# Designing a nanobody against NifW

The starting design is a 118-residue nanobody, modelled with its CDR2 and CDR3 loops against a largely helical surface of its target, the nitrogenase-stabilizing/protective protein NifW from an unclassified Agarivorans.

Target sequence: MLVHAIEDPKLQQQIANLSSAESFLEFFKVSYQPNLLQVKRVVYLRLLGQVLSEQQCSNFNEFKAAVAKAYCLLEKGVVLAHAAPACKTCSGC

Starting design: QVQLVESGGGLVQAGGSLRLSCAASRSSSRISGMGWYRQAPGKQRELVADILSPVLINYADSVKGRFTIARDNAKNTAYLQMNSLKPEDTAVYYCNAYTSSNPEESLWGQGTQVTVSS

Modelled complex:
Amino acid sequence: MLVHAIEDPKLQQQIANLSSAESFLEFFKVSYQPNLLQVKRVVYLRLLGQVLSEQQCSNFNEFKAAVAKAYCLLEKGVVLAHAAPACKTCSGC
Amino acid sequence: QVQLVESGGGLVQAGGSLRLSCAASRSSSRISGMGWYRQAPGKQRELVADILSPVLINYADSVKGRFTIARDNAKNTAYLQMNSLKPEDTAVYYCNAYTSSNPEESLWGQGTQVTVSS
Repeated sequence: MLVHAIEDPKLQQQIANLSSAESFLEFFKVSYQPNLLQVKRVVYLRLLGQVLSEQQCSNFNEFKAAVAKAYCLLEKGVVLAHAAPACKTCSGC
Repeated sequence: QVQLVESGGGLVQAGGSLRLSCAASRSSSRISGMGWYRQAPGKQRELVADILSPVLINYADSVKGRFTIARDNAKNTAYLQMNSLKPEDTAVYYCNAYTSSNPEESLWGQGTQVTVSS
């Protein structure tokens, strides 16, 4: 299956060099809670993979939105696990 | 329940190549991502490669440039092409997967032995 064409070859190479949850969030300038991410790195990357599979991102802003959505879903999962709403922006993820 | 079936392991000389396959059984569960881990005797199981989306593919530093992971979504199968094999690649290789409904739980294959002789 052809991977979606990222229009900017520099962006494609930059994304290919990202290897950690923190590197994705920091590269796309999405704020996050470091303590939550330390505990949930694997889940975050899996959620990011799910979001990217559902959306055809071709530019920086579309990828940034996907990175932010995956983080919002991660926070929503933490809230549901602890039976308390804590996600300020996740209701509409 | 999804079951993972690995194949393609074996004995190979250093510098050689192997291709591992991992087929997920047909089921109503949607496999979201797939990957490979390995474990040598006396060592911890480590990530080798995973493919979490068409654009989110990760490799361990020790295998970058030598190994390539690919996925055939129609066959629900992941492949690991292992080139330029070294004795330190000797391990049991485990297929790993997770479903979109339960990203916190890993599914594991039974493992396939890869042995690289010098």

Numbering is sequential along each chain and follows no antibody scheme. In the binder's CDR2, Leu52 rests on target Leu45, Ser53 on target Gly49, Val55 on target Leu52, and Leu56 on target Phe24 and Leu48. In CDR3, Tyr98 lies against target Arg46, which also hydrogen-bonds to binder Ser106 and the backbone of binder Pro103. The binder's Ser100 backbone bonds to target Gln50, and its Glu104 touches target Val43 and forms a salt bridge with target Lys40.

All structures and binding changes here are computed predictions, unconfirmed by measurement. Each round alters the parent sequence, meaning the best design so far.

## Round 1

Q: Are the binder substitutions Ser32Leu and Ser106Gln likely to hurt the interaction?

A: Yes, they are predicted to hurt it badly. In the parent sequence, Ser32 only grazes target Gln50, while Ser106 hydrogen-bonds to target Arg46. A longer glutamine may misplace that bond, but the variant cannot be placed reliably, so its contacts are unknown.

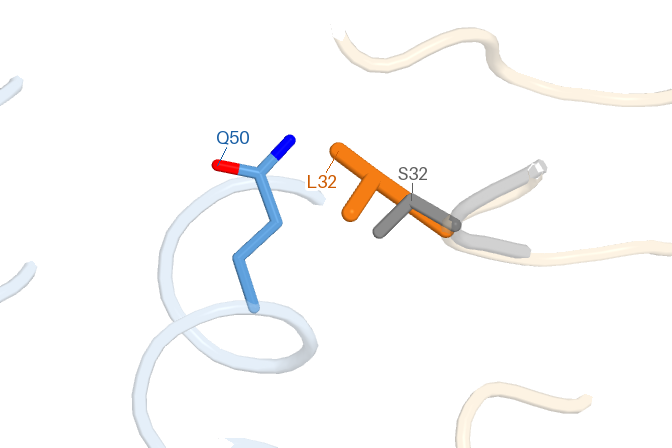
Ser32Leu near target Gln50, with the old side chain gray, the new one orange and the target blue. The close-ups each come from a single predicted structure, whose polar contacts are dashed; the text counts only contacts that most of the models share.

## Round 2

Q: Do Ser53Tyr and Pro54His compromise predicted binding?

A: Yes, predicted binding is compromised. Binder Ser53 sits against target Gly49, and Pro54 brushes the target's own Ser53. No dependable arrangement emerges for the variant. Glycine lets a partner come close to a helix, possibly too close to accommodate a tyrosine ring.

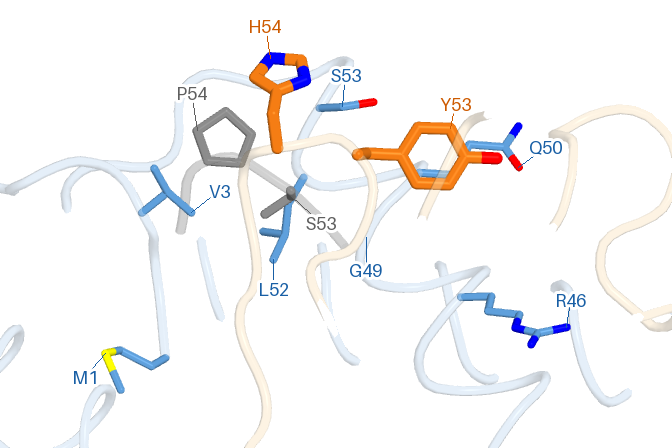
Ser53Tyr and Pro54His near target Gly49, Leu52 and Ser53.

## Round 3

Q: Does Ser53Ile improve predicted binding?

A: No, it makes predicted binding much worse. This substitution alone leaves the model unsure where the binder sits. Isoleucine is branched and lacks serine's hydroxyl, which suggests that the spot facing target Gly49 needs something small, polar or both.

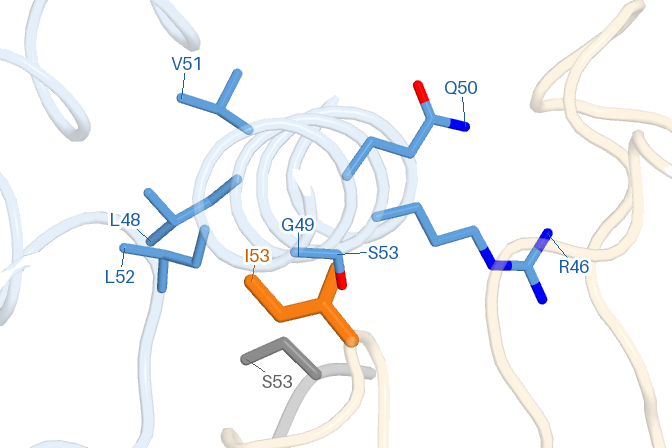
Ser53Ile near target Gly49, Gln50 and Ser53.

## Round 4

Q: Which is expected to bind more strongly, the parent sequence or a variant with Leu52Arg and Pro103Asp?

A: The parent sequence, by a wide predicted margin. Its Leu52 meets target Leu45, and its Pro103 backbone bonds to target Arg46. Replacing both nonpolar side chains with charged ones may make them costly to bury, though there is no trustworthy structure to check.

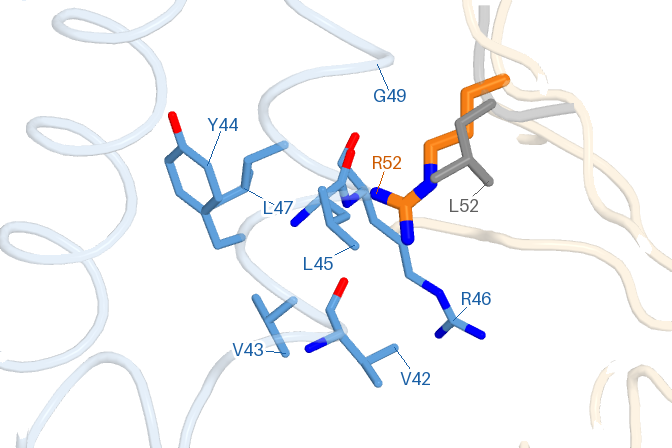
Leu52Arg near target Val42, Leu45 and Arg46.

## Round 5

Q: Do Asn58Leu and Pro103Ile reduce the binder's modelled hold on the target?

A: No, the modelled hold becomes far firmer, and both join the parent sequence. Asn58 hardly reaches target Leu18 and Ser19, whereas Leu58 nestles against target Phe24 and Leu45. Ile103 keeps the backbone bond to target Arg46 and adds packing against that residue and target Leu47.

The binder shifts, losing the bond from Ser100 to target Gln50. Its Leu52 now reaches target Arg46, and its Ser53 hydrogen-bonds to target Ser53 and the target Gly49 backbone. Burying more nonpolar surface probably helps, but neither substitution can be credited separately.

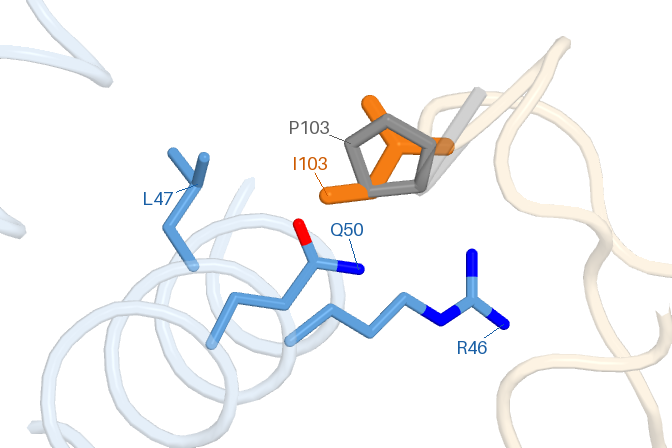
Pro103Ile near target Arg46, Leu47 and Gln50.

## Round 6

Q: Do Leu52Pro and Pro54Gly sacrifice predicted binding strength?

A: Yes, a great deal of predicted strength is lost. Pro52 retains leucine's contact with target Leu45 but not with Arg46, and Gly54, like the proline it replaces, only skims the target. The bond between the two chains' Ser53 residues disappears. Moving a rigid proline and adding a flexible glycine may distort CDR2.

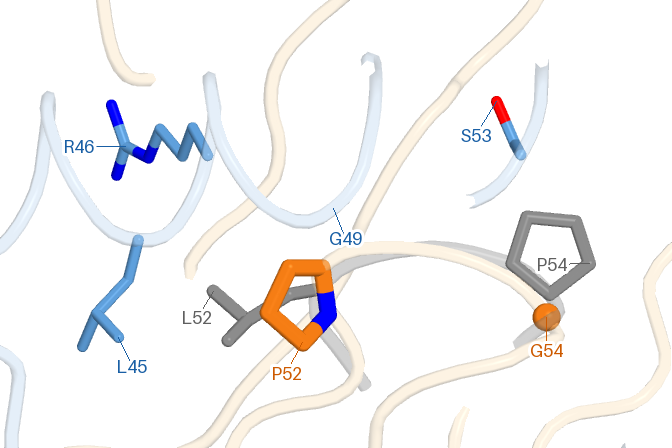
Leu52Pro and Pro54Gly near target Leu45, Arg46, Gly49 and Ser53.

## Round 7

Q: Is Ile103Tyr likely to hurt the interaction?

A: Yes, the predicted damage is large. Ile103 engages target Arg46 and Leu47, but Tyr103 lies on target Ala81, His82 and Ala83. The binder moves, and its Ser53 leaves target Gly49. The ring probably fits poorly where isoleucine sits.

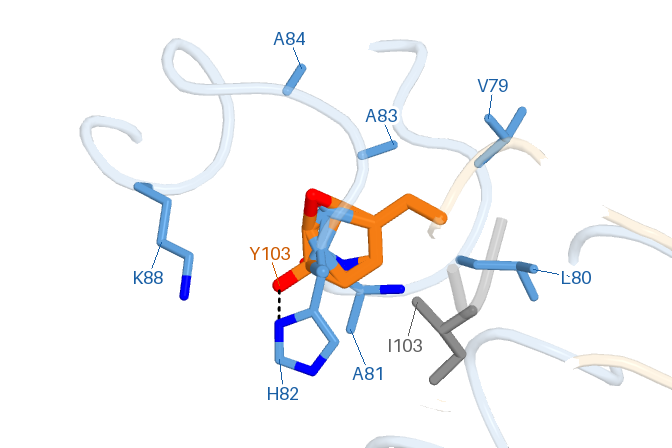
Ile103Tyr near target Ala81, His82 and Ala83.

## Round 8

Q: Do Ser32Gly and Leu52Phe compromise predicted binding?

A: They don't; they are predicted to strengthen it, and both are carried forward. Gly32 gives up a faint touch on target Gln50. Phe52 covers target Leu45 and Arg46, as leucine does, and binder Leu56 gains target Leu45. The bond between the Ser53 residues is lost, as is binder Glu104's contact with target Val43. A flat ring may suit the leucine and arginine better, though the glycine could also contribute.

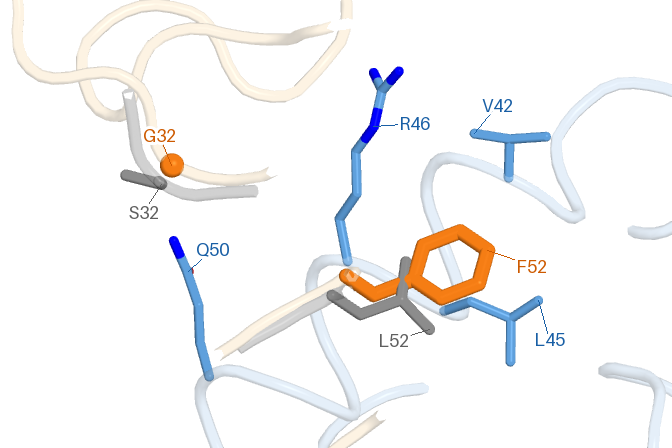
Leu52Phe and Ser32Gly near target Val42, Leu45, Arg46 and Gln50.

## Round 9

Q: Do Leu56Thr and Ser106Arg improve predicted binding?

A: No, predicted binding is far worse. Leu56 spans target Phe24, Leu45, Leu48 and Gly49, while the shorter threonine reaches only Phe24 and Leu48. Arg106 replaces a hydrogen bond to target Arg46 with a nearby positive charge, and the binder shifts. Poorer packing and charge repulsion are both plausible causes.

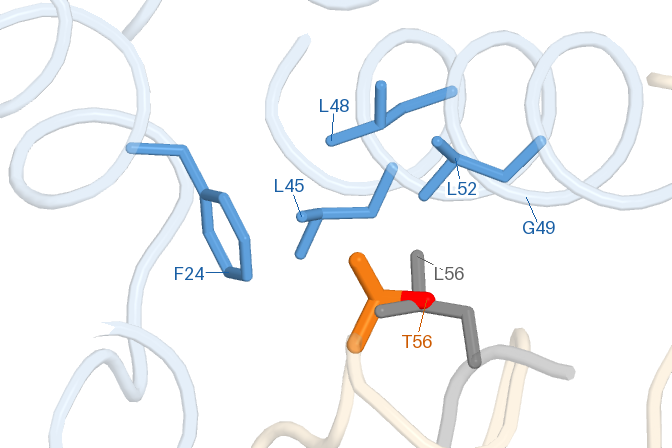
Leu56Thr near target Phe24, Leu45, Leu48 and Gly49.

## Round 10

Q: Which is expected to bind more strongly, the parent sequence or a variant with Leu56Ser and Tyr98Ala?

A: The parent sequence is predicted to be stronger. Ser56 abandons leucine's hydrophobic patch and merely grazes target Leu52, while Ala98 still touches target Arg46. As the binder repositions, its Phe52 leaves target Arg46 for Phe24 and Leu48, and its Asp50 forms a salt bridge with that arginine. These new contacts apparently fail to compensate.

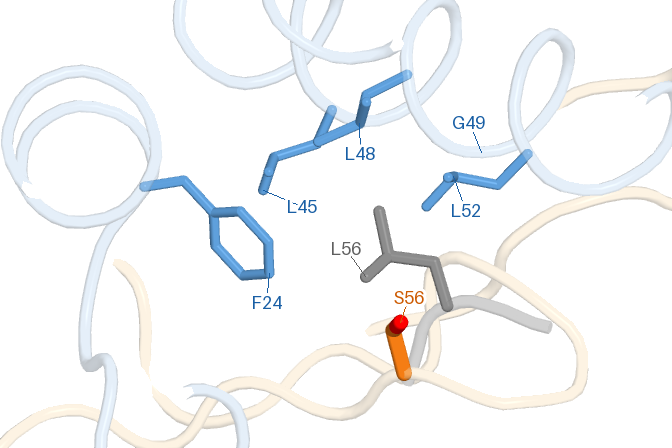
Leu56Ser near target Phe24, Leu45, Leu48 and Leu52.

## Round 11

Q: Do Phe52Trp and Ser53Gln reduce the modelled hold?

A: Yes, the modelled hold is greatly reduced. In the parent sequence, these positions fit against target Leu45, Arg46 and Gly49, with binder Ser53 bonding to the glycine's backbone. Enlarging both may crowd the helix, but the variant's placement is too uncertain to show this.

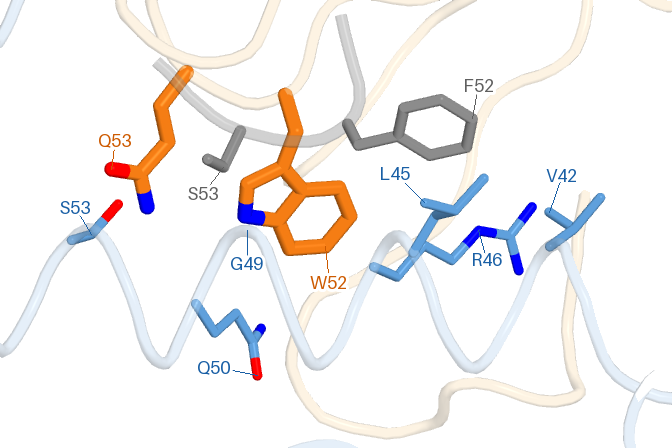
Phe52Trp and Ser53Gln near target Leu45, Arg46, Gly49 and Ser53.

## Round 12

Q: Does Val55Ala sacrifice predicted binding strength?

A: No, predicted strength improves, and Ala55 enters the parent sequence. Alanine touches target Leu52 and Ser53 just as valine does, and the hydrogen bond between the two Ser53 residues returns. Trimming the side chain may let the loop settle more comfortably on the helix.

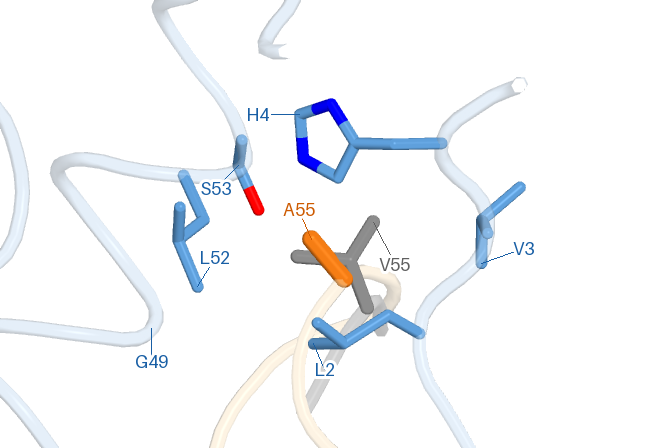
Val55Ala near target Val3, Leu52 and Ser53.

## Round 13

Q: Are Phe52Ile and Pro54Ile likely to hurt the interaction?

A: Yes, they are expected to hurt it severely. Ile52 keeps target Leu45 but trades Arg46 for Leu48, and position 54 remains marginal. The binder shifts, and although its Asp50 pairs with target Arg46, its Ser53 loses the bonds to target Gly49 and Ser53. The ring, the proline's stiffness or both may keep CDR2 aligned.

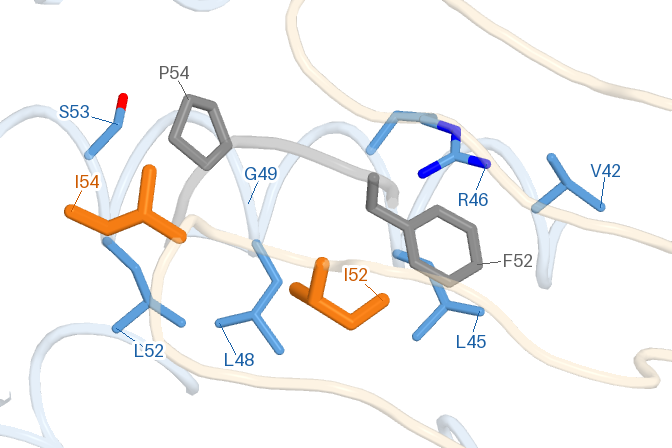
Phe52Ile and Pro54Ile near target Leu45, Arg46, Leu48 and Ser53.

## Round 14

Q: Does Tyr98Ile compromise predicted binding?

A: Yes, predicted binding is heavily compromised. Tyr98 lies against target Arg46 and hydrogen-bonds to target Gln50. Isoleucine touches both, plus target Gly49, but its side chain cannot make that bond. The binder moves, pulling its Phe52 off target Arg46 and its Ser53 off target Gly49. Tyrosine thus seems to help position CDR2 as well.

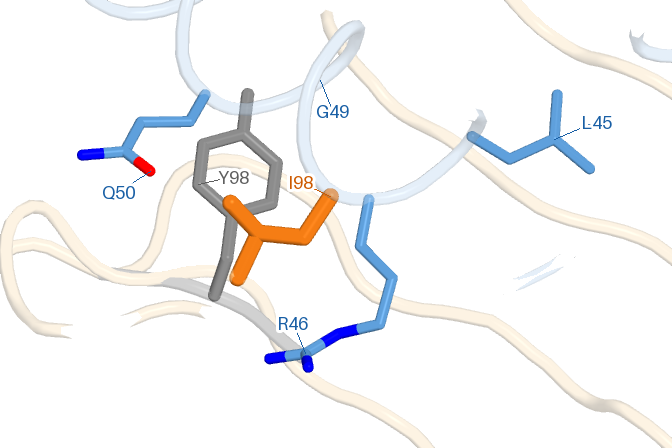
Tyr98Ile near target Arg46, Gly49 and Gln50.

## Round 15

Q: Which is expected to bind more strongly, the parent sequence or the Leu58Ile variant?

A: Neither; they look about equivalent in the prediction, so Leu58 stays. Isoleucine preserves the contacts with target Phe24 and Leu45 and adds target Ser19, while binder Leu56 loses target Leu2. This position appears to accept either hydrophobic shape.

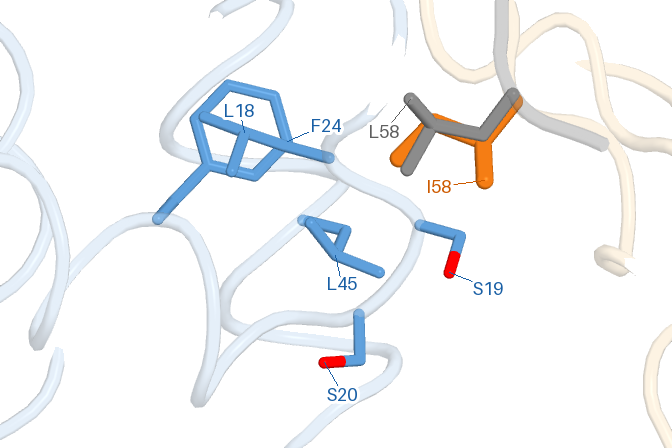
Leu58Ile near target Ser19, Phe24 and Leu45.

## Round 16

Q: Do Phe52Met and Tyr98Glu reduce the modelled hold?

A: Yes, the modelled hold falls sharply. Met52 keeps target Leu45 but exchanges Arg46 for Leu48. Glu98 still touches target Arg46 and bonds to target Gln50, and binder Asp50 gains a salt bridge to the arginine. However, binder Ser53 loses its hydrogen bonds. Charge pairing apparently cannot make up for removing both rings.

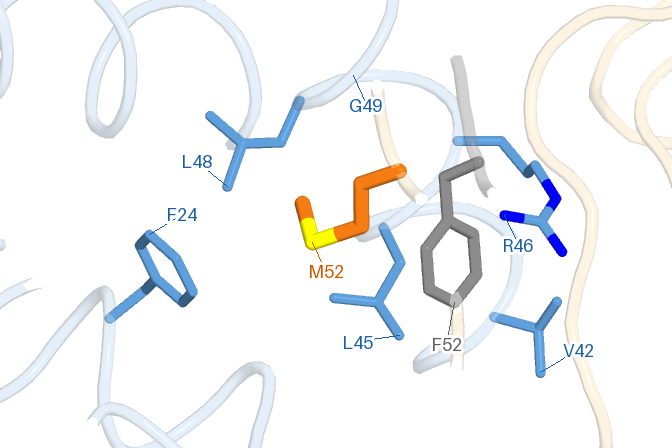
Phe52Met near target Leu45, Arg46 and Leu48.

## Round 17

Q: Does Ser106Trp sacrifice predicted binding strength?

A: Yes, the predicted loss is large. Trp106 leans on target Val42 instead of hydrogen-bonding to target Arg46. Binder Glu104 gains a salt bridge with target Lys40, but binder Ser53 loses its bonds to the helix. Bulk here probably disturbs the fit across both loops.

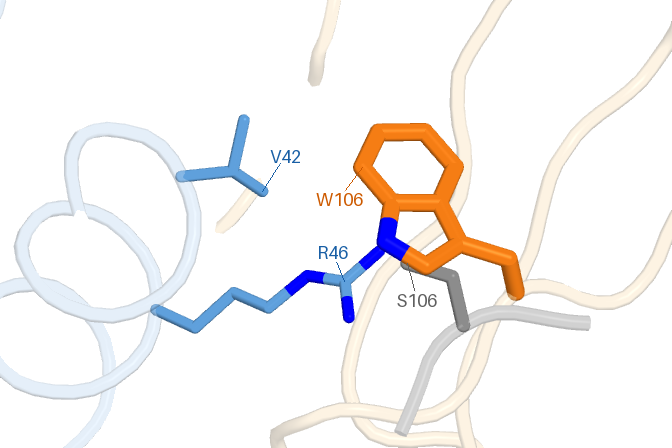
Ser106Trp near target Val42 and Arg46.

## What this target wants

The best design comes from round 12 and carries Ser32Gly, Leu52Phe, Val55Ala, Asn58Leu and Pro103Ile. It is predicted to bind far better than the starting design, and its interface is modelled with confidence.

Final design: QVQLVESGGGLVQAGGSLRLSCAASRSSSRIGGMGWYRQAPGKQRELVADIFSPALILYADSVKGRFTIARDNAKNTAYLQMNSLKPEDTAVYYCNAYTSSNIEESLWGQGTQVTVSS

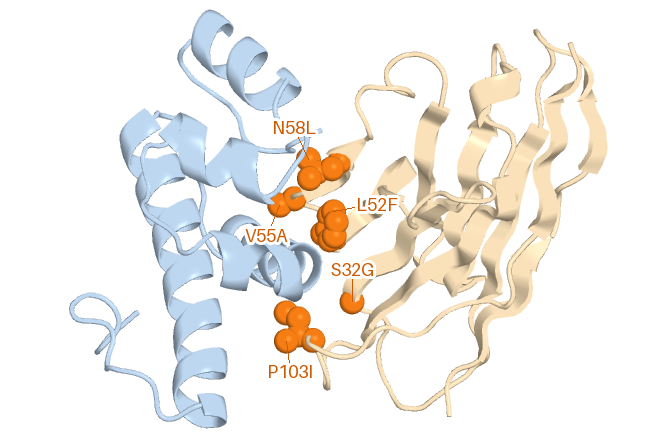
The whole final complex, with the target pale blue, the binder pale orange and side chains that differ from the start as orange spheres.

The predictions favor hydrophobic cover for the patch around target Phe24, Leu45 and Leu48, with leucine at binder position 56 and leucine or isoleucine at 58. Around target Arg46, they favor binder Phe52, Tyr98 and Ile103 for packing and Ser106 for a hydrogen bond. The evidence at 52 and 56 is less direct, since neither changes alone.

Beside target Gly49, Leu52 and Ser53, small binder residues do best: a hydrogen-bonding serine at 53 and alanine at 55. Binder Tyr37, Ile57, Asp61, Lys64 and Asn96 also contact the target, but their preferences are untested.

The predictions argue against bulk at binder positions 53 and 106, tyrosine at 103, short polar residues at 56, removing the tyrosine at 98, and positive charge beside target Arg46. A new salt bridge is not enough either, since the variants that gain one while losing binder Ser53's bond to the target Gly49 backbone all have worse predicted binding.